Target, a bacterial polymerase nucleotidyl transferase domain-containing protein: MQTAALDLPAEQIAEFCRKWQIQRLWLFGSVLRDDVSPHSDVDVLVEFAPEARWNLLDLAGIEQELSALIGRTVDLVDRQSVEQSDNWIRRQHILATARLWYAAR

Starting binder, a nanobody (VHH): QVQLVESGGGLVQAGGSLRLSCAASGYTSSIIVTGWYRQAPGKERELVAGIFSNGRPFYYADSVKGRFTISRDNAKNTVYLQMNSLKPEDTAVYYCAAVSSLYPGYEYWGQGTQVTVSS

Modelled complex:
Amino acid sequence: MQTAALDLPAEQIAEFCRKWQIQRLWLFGSVLRDDVSPHSDVDVLVEFAPEARWNLLDLAGIEQELSALIGRTVDLVDRQSVEQSDNWIRRQHILATARLWYAAR
Amino acid sequence: QVQLVESGGGLVQAGGSLRLSCAASGYTSSIIVTGWYRQAPGKERELVAGIFSNGRPFYYADSVKGRFTISRDNAKNTVYLQMNSLKPEDTAVYYCAAVSSLYPGYEYWGQGTQVTVSS
């Protein structure tokens, strides 16, 4: 993954995703802009495998581990939660503008 | 493997305070988050508070915000839940749970400690 402010270890990201049953990761929000600070939070959209059953504590752990892996604070957003949100403007914007970072093969 | 042992529960009057402890032993370096859950009779278990291994809290249930504080003592591998201004609806068995980076999807659980708040 290459953005102007973010240089990410592709193989380490793939290993992390396989470990946590992640089907896809996207970047969205400010990390996709050229003016992003190297210290700003990284907005990440996640799609888990259908069989994954992560509770809130697990999700916090996944977010923390990804943050440590990339050296930036990650704000992890579950794609199913976005798709089920009543806020259709935010839902449409996130889903339309997110850039694919990882996909399971 | 990780073992979690809760302590500090008991009977307390409404408005009172208790401090719960969750002592972790075994392969504790693998723990990335710890949480306190509670389960009242006839209700589902709910997450009350959560803390990262670096000591930063990340979650409080709305029903406990401003009254409960989660904290961590790294030297003792112990997570605390300070419970103030207790209400009868806080009566539950409180469980400590932890997630390890080594076993995704597996949560270590303590045996639970009873908290009873009388009016």
């Amino acid at each position: 993954m290459q953005t102007a402010a973010l240089d990410l270890p592709a193989e380490q990201i793939a290993e992390f995703c396989r470990k946590w049953q992640i089907q896809r990761l996207w970047l969205f929000g400010s990390v996709l802009r050229d003016d992003v600070s190297p210290h700003s939070d990284v907005d990440v959209l996640v799609e888990f495998a259908p069989e994954a059953r992560w509770n809130l504590l697990d999700l916090a752990g996944i977010e923390q581990e990804l943050s440590a892996l990339i050296g930036r604070t990650v704000d992890l957003v579950d794609r199913q939660s976005v798709e089920q949100s009543d806020n259709w403007i935010r839902r449409q914007h996130i889903l339309a503008t997110a850039r694919l970072w990882y996909a399971a093969r | 493997q990780v073992q979690l042992v809760e302590s500090g529960g008991g009977l307390v009057q409404a408005g009172g305070s208790l401090r719960l402890s969750c002592a972790a032993s075994g392969y504790t370096s693998s723990i990335i988050v710890t949480g306190w859950y509670r389960q009242a009779p006839g209700k589902e278990r709910e997450l009350v508070a959560g803390i990262f291994s670096n000591g930063r809290p990340f979650y409080y249930a709305d029903s406990v915000k401003g009254r409960f504080t989660i904290s961590r003592d790294n030297a003792k591998n112990t997570v605390y839940l300070q419970m103030n201004s207790l209400k009868p609806e806080d009566t539950a068995v409180y469980y400590c749970a932890a997630v390890s980076s080594l076993y995704p999807g597996y949560e270590y659980w303590g045996q639970g400690t009873q908290v009873t708040v009388s009016s």

The site comprises the target's helical residues Lys19, Trp20, Leu56, Leu57, Asp58, Ala60, Gly61, Glu63, Gln64 and Glu65, with Trp54 and Asn55 in a loop. Numbering runs sequentially along each chain, without an antibody scheme. All structures and binding effects here are computed, and none has been measured. Each mutant is made from the incumbent, the best design so far, and compared with it.

## V99H

Q: What does V99H do in the binder's CDR3?

A: The prediction is essentially level, and the starting design stays. Val99 rests against the target's Leu57. Histidine keeps that contact and also touches and hydrogen-bonds to the target's Asp58, but the pose shifts and the extra bond brings no net gain.

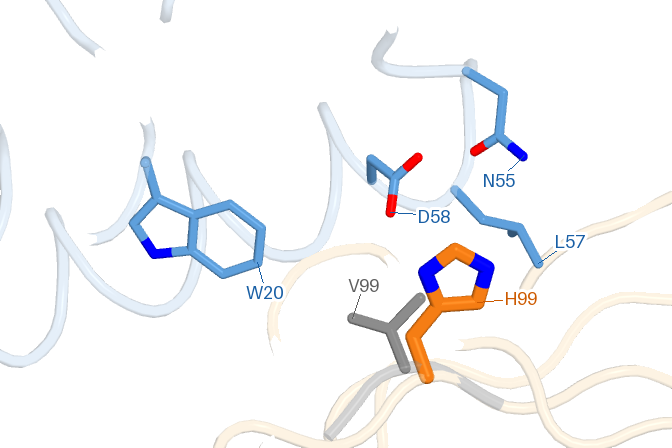
V99H beside the target's Leu57 and Asp58, with the old side chain gray, the new one orange and target residues blue. Here and below, any dashes link polar atoms that lie close in one sampled model; the description keeps to bonds found in a majority of the models.

## F52E

Q: How does F52E, in CDR2, fare?

A: It comes out behind in the prediction. Phe52 lies against the target's Ala60 and Gln64, whereas the glutamate mutant has no reliable pose. A negative charge may be unwelcome beside a nonpolar alanine and near the target's Glu63.

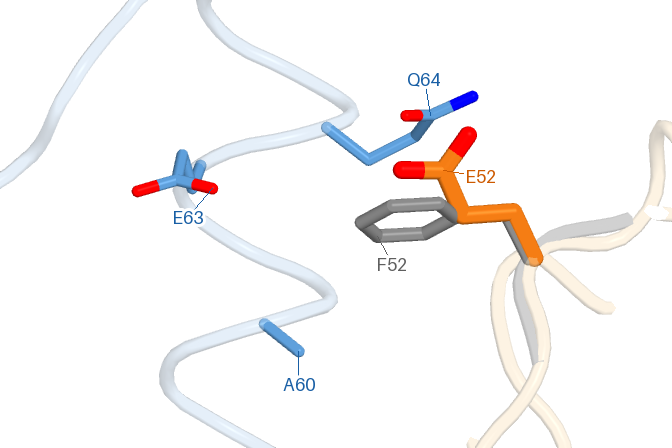
F52E overlaid on the earlier pose, with the target's Ala60, Glu63 and Gln64.

## F52T

Q: What about F52T at the same position?

A: The modelled interface improves, and this mutant becomes the incumbent. Threonine gives up the ring's contact with the target's Ala60 but keeps Gln64. The pose shifts, and the binder's Arg56 gains a hydrogen bond to Gln64. A small, uncharged side chain may let CDR2 settle more comfortably against the helix.

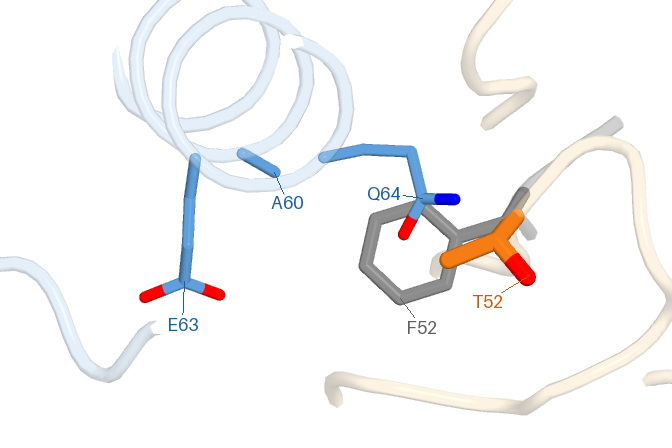
F52T with the target's Ala60, Glu63 and Gln64.

## V33D

Q: What follows from V33D in CDR1?

A: The modelled interface deteriorates sharply. Val33 sits on the target's Leu57, Ala60 and Gly61, and with aspartate no dependable pose emerges. Those residues offer a charged side chain no partner, so shedding water to lie there is probably costly.

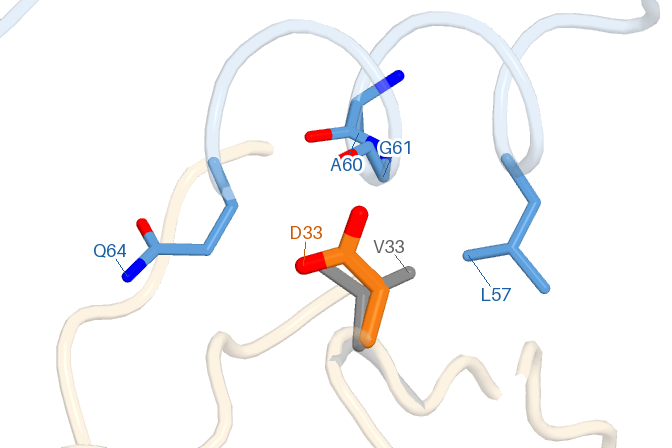
V33D overlaid on the earlier pose, with the target's Leu57, Ala60 and Gly61.

## S101D

Q: How does S101D, in CDR3, compare?

A: This mutant falls behind in the prediction. Both serine and aspartate hydrogen-bond to the target's Lys19 through the binder's backbone, and the new charge adds no salt bridge. The target's nearby Glu65 might repel it, but the unchanged contacts do not explain the loss.

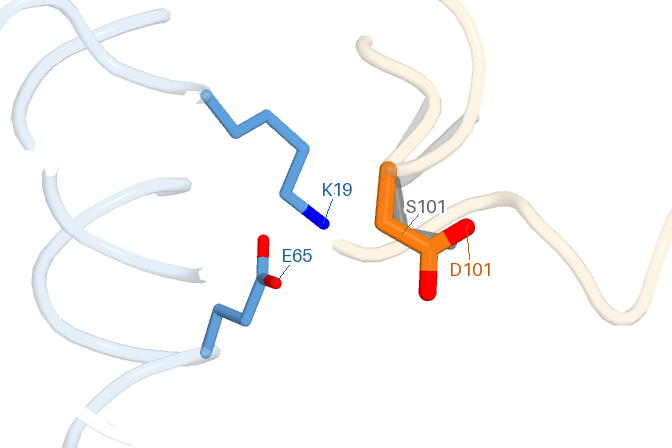
S101D with the target's Lys19 and Glu65.

## V33K

Q: What happens with V33K?

A: It comes out far behind in the prediction. Valine's fit against the target's Leu57, Ala60 and Gly61 gives way to an uncertain pose. Since both signs of charge fare badly, this patch probably calls for a nonpolar partner.

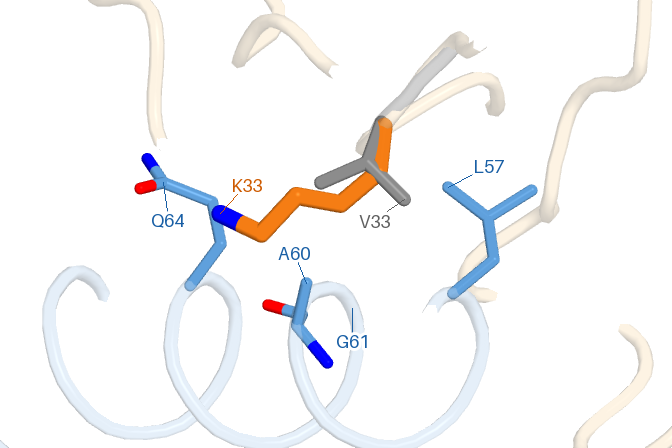
V33K overlaid on the earlier pose, with the target's Leu57, Ala60 and Gly61.

## V33F

Q: And V33F?

A: The prediction is about even, so Val33 stays. The binder adopts a different pose, in which phenylalanine meets the target's Leu56 and Ala60 instead of Leu57, Ala60 and Gly61. A larger hydrophobic residue seems acceptable, though in another binding arrangement.

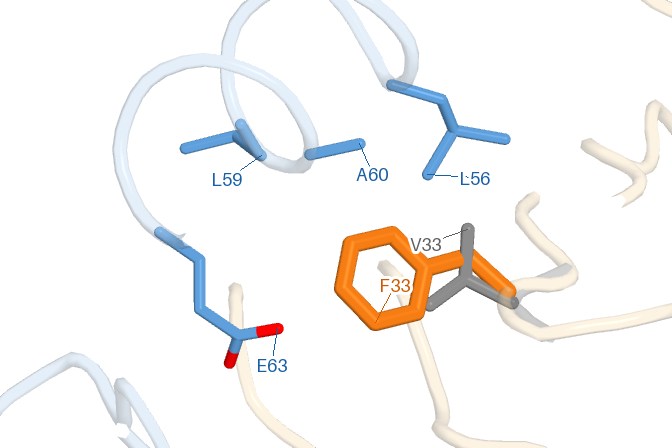
V33F, with the old binder overlaid on the new pose, beside the target's Leu56 and Ala60.

## G35V

Q: What is the effect of G35V in CDR1?

A: It comes out ahead in the prediction and joins F52T in the incumbent. Gly35 only grazes the target's Leu57, while valine sits firmly against it, plausibly filling a gap with hydrophobic surface.

The binder's Leu47 also moves its contact from the target's Leu56 to Leu57, and its Pro104 gains the target's Trp54. The gain comes even though the binder's Val33 loses the target's Gly61 and its Arg56 loses the hydrogen bond to Gln64.

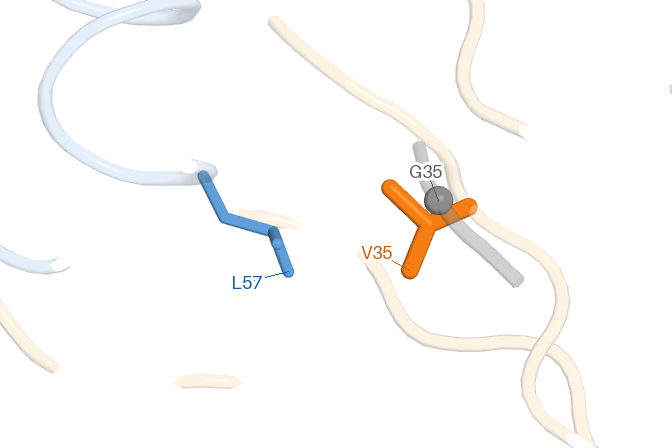
G35V with the target's Leu57.

## Y59Q

Q: Where does Y59Q, in CDR2, leave the design?

A: Far behind in the prediction. Tyr59 leans on the target's Leu56, which glutamine hardly reaches, and the binder's Leu47 loses the target's Leu57. The binder's Val33 regains the target's Gly61, while its Glu107 picks up Leu57 but approaches the like-charged Asp58. Lost hydrophobic cover and added repulsion may both contribute.

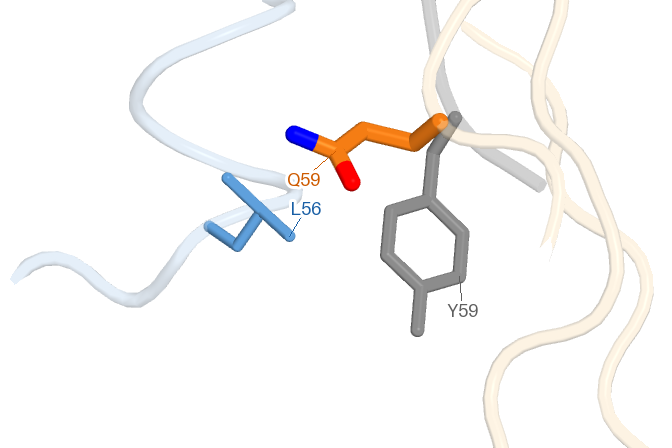
Y59Q with the target's Leu56.

## N54S

Q: What does N54S do in CDR2?

A: The modelled interface holds roughly steady, and the change is not kept. Asn54 rests against the target's Gln64. Serine hydrogen-bonds to it, as the binder's Thr52 now does too. Such bonds may merely replace ones made with water, which would explain the lack of gain.

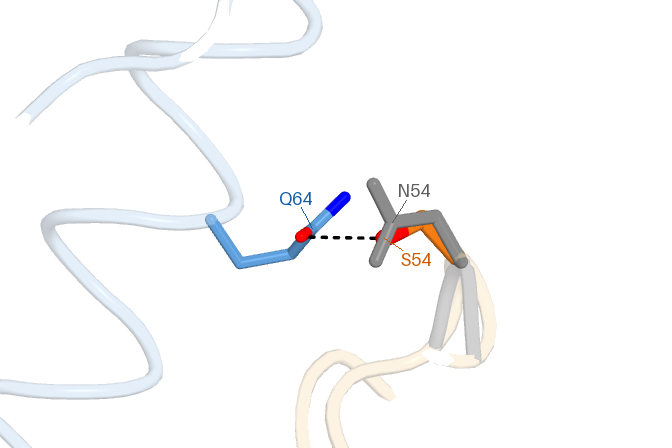
N54S with the target's Gln64.

## E107D

Q: How does E107D, in CDR3, turn out?

A: The modelled interface deteriorates greatly. Glu107 hydrogen-bonds to the target's Asn55, but the aspartate mutant cannot be placed with confidence. Aspartate has the same charge and is one carbon shorter, so the likely problem is reach.

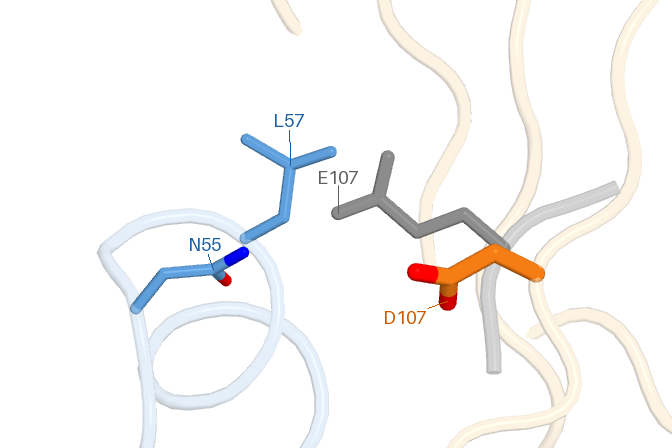
E107D overlaid on the earlier pose, with the target's Asn55 and Leu57.

## F58L

Q: What comes of F58L in CDR2?

A: The mutant lands far behind in the prediction. Phe58 covers the target's Ala60, and leucine leaves the pose in doubt. Hydrophobicity alone seems insufficient, perhaps because a broad, flat ring suits the helix surface around so small a residue.

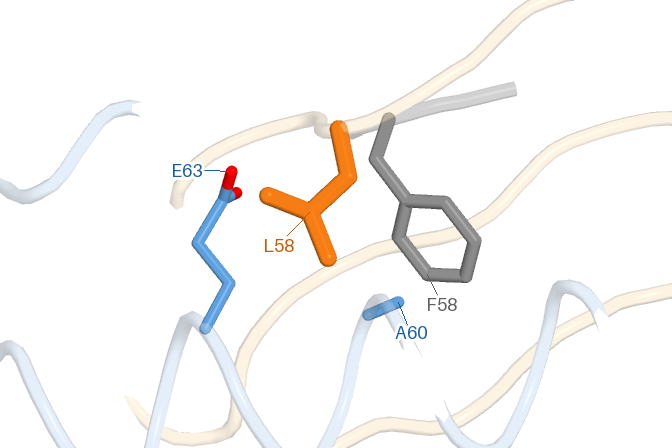
F58L with the target's Ala60 and Glu63.

## G105L

Q: How does the design respond to G105L in CDR3?

A: Its modelled interface deteriorates severely. Gly105 just brushes the target's Trp20, Trp54 and Asp58, and leucine yields no trustworthy pose. There may be no room for a side chain, or the loop may need a backbone shape that glycine readily adopts.

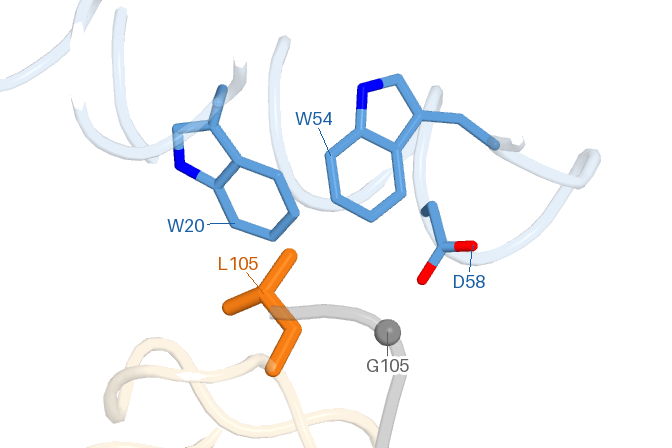
G105L overlaid on the earlier pose, with the target's Trp20, Trp54 and Asp58.

## S101M

Q: What is the outcome of S101M?

A: The prediction puts it behind the incumbent. Methionine retains serine's backbone hydrogen bond to the target's Lys19 and adds contact with Glu65. A greasy side chain is probably a poor partner for that charged residue.

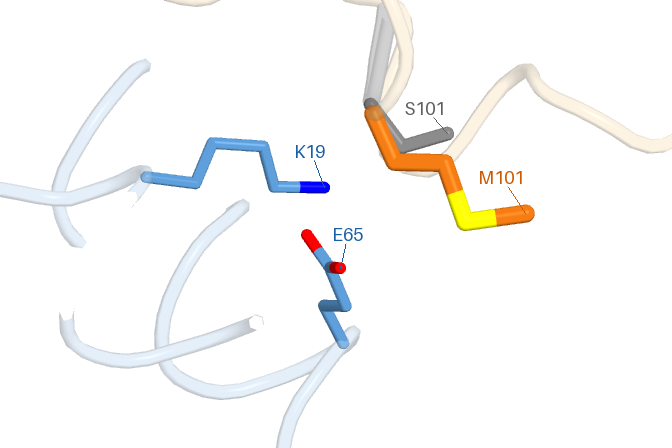
S101M with the target's Lys19 and Glu65.

## V99Y

Q: How does V99Y fare?

A: It comes out far behind in the prediction. Valine's contact with the target's Leu57 is replaced by an unreliable pose. Tyrosine may be too bulky here. The smaller histidine is tolerated, although in the starting design, before the binder's Val35 also occupies space around that leucine.

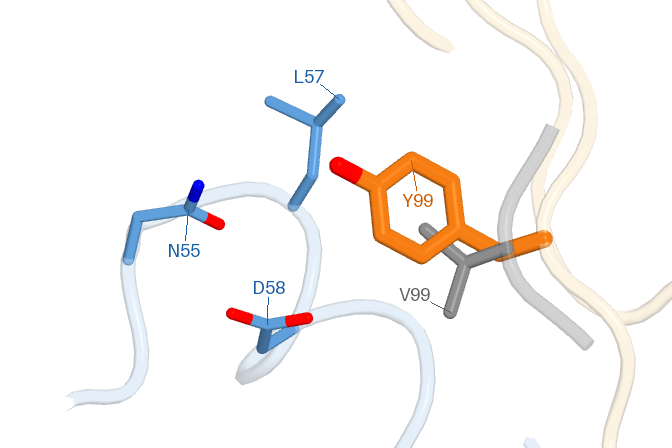
V99Y with the target's Asn55, Leu57 and Asp58.

## G105N

Q: What results from G105N?

A: The modelled interface deteriorates drastically. In place of glycine's light touch on the target's Trp20, Trp54 and Asp58, there is no convincing pose. Polar asparagine fares as poorly as nonpolar leucine, which points to space or loop shape as the constraint.

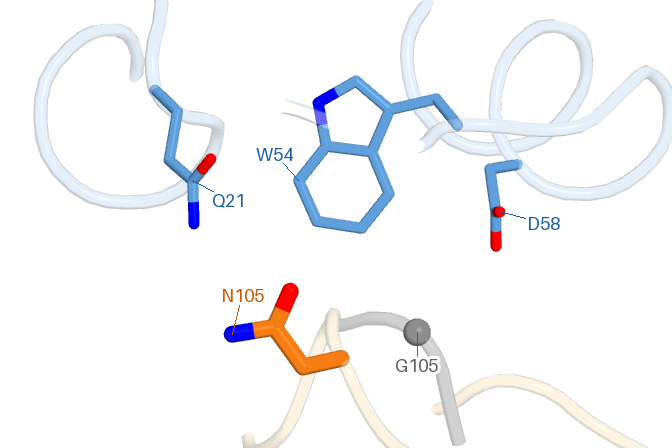
G105N with the target's Gln21, Trp54 and Asp58.

## S101Y

Q: What does S101Y bring?

A: It trails far behind in the prediction. Like methionine, tyrosine keeps the backbone hydrogen bond to the target's Lys19 and adds contact with Glu65. Acidic, aliphatic and aromatic replacements all do worse than serine, suggesting that smallness matters, though the contacts do not show why.

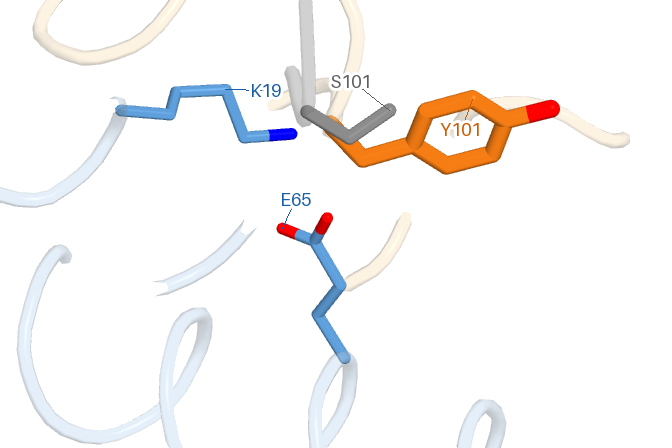
S101Y with the target's Lys19 and Glu65.

## E107Y

Q: How does E107Y compare?

A: The two designs are about level in the prediction, and Glu107 remains. Tyrosine preserves the hydrogen bond to the target's Asn55, adds one to Asp58 and lies against Leu57. Taken with the aspartate mutant, this suggests that reaching Asn55 matters more than carrying a negative charge.

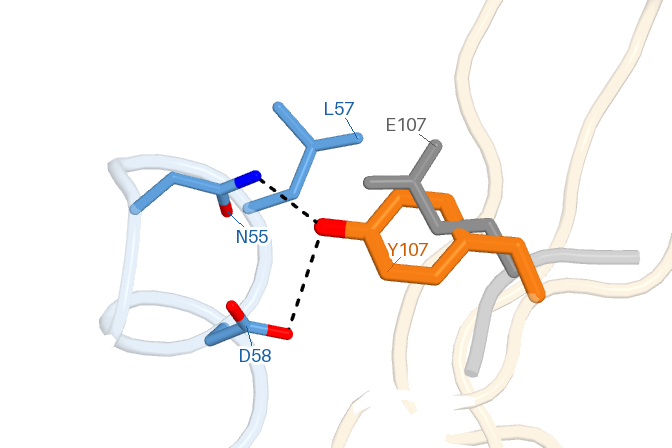
E107Y with the target's Asn55, Leu57 and Asp58.

## I32L

Q: What does I32L do in CDR1?

A: The modelled interface improves greatly, and the change is kept. Ile32 contacts the target's Trp20 and Gly61, and leucine holds both while extending to Glu65. The two side chains are the same size, but leucine branches farther from the backbone and probably fits this surface better. The added contact alone may not account for so large a gain.

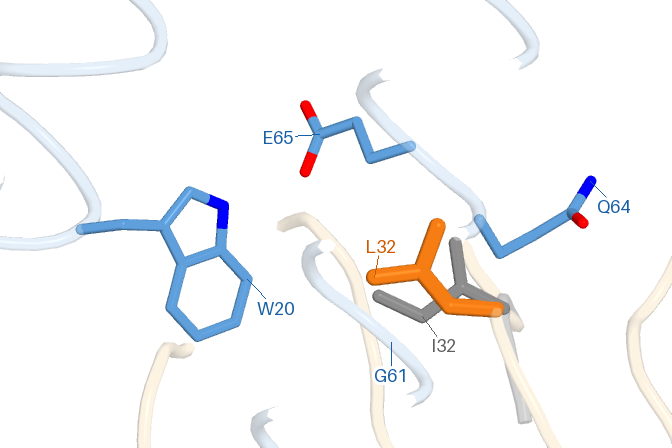
I32L with the target's Trp20, Gly61 and Glu65.

## What this target wants

The best design carries I32L+G35V+F52T and comes out far ahead of the start in the prediction, with a confidently modelled interface.

Final binder: QVQLVESGGGLVQAGGSLRLSCAASGYTSSILVTVWYRQAPGKERELVAGITSNGRPFYYADSVKGRFTISRDNAKNTVYLQMNSLKPEDTAVYYCAAVSSLYPGYEYWGQGTQVTVSS

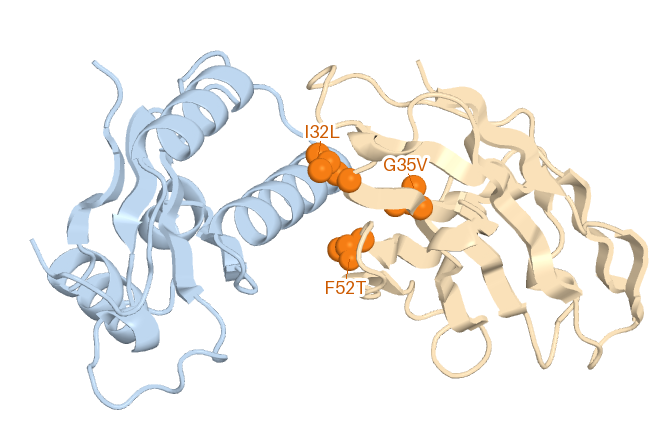
The whole final complex, with the target pale blue, the binder pale orange and the side chains that differ from the start as orange spheres.

The predictions favor close-fitting nonpolar contacts. The target's Leu57 is enclosed by the binder's Val35, Tyr37, Leu47 and Val99, and its Ala60 is covered by the binder's Val33 and Phe58. Leucine at binder position 32 spans the target's Trp20, Gly61 and Glu65, while the binder's Pro104 meets Lys19, Trp20 and Trp54. The predictions also favor keeping the aromatic rings at binder positions 58 and 59, even though Tyr59 is not among the final design's main contacts.

Elsewhere, the favored binder has a small, uncharged Thr52 against the target's Gln64, a small Ser101 whose backbone bonds to Lys19, and glycine at 105. Binder position 107 appears to need a side chain long enough to hydrogen-bond to the target's Asn55, either glutamate or tyrosine.

In the binder, the predictions argue against either charge at 33, glutamate at 52, tyrosine at 99, larger residues at 101 or 105, and a shorter acid at 107. They give little reason to pursue extra hydrogen bonds for their own sake, and favor side chains whose shape matches the target's surface.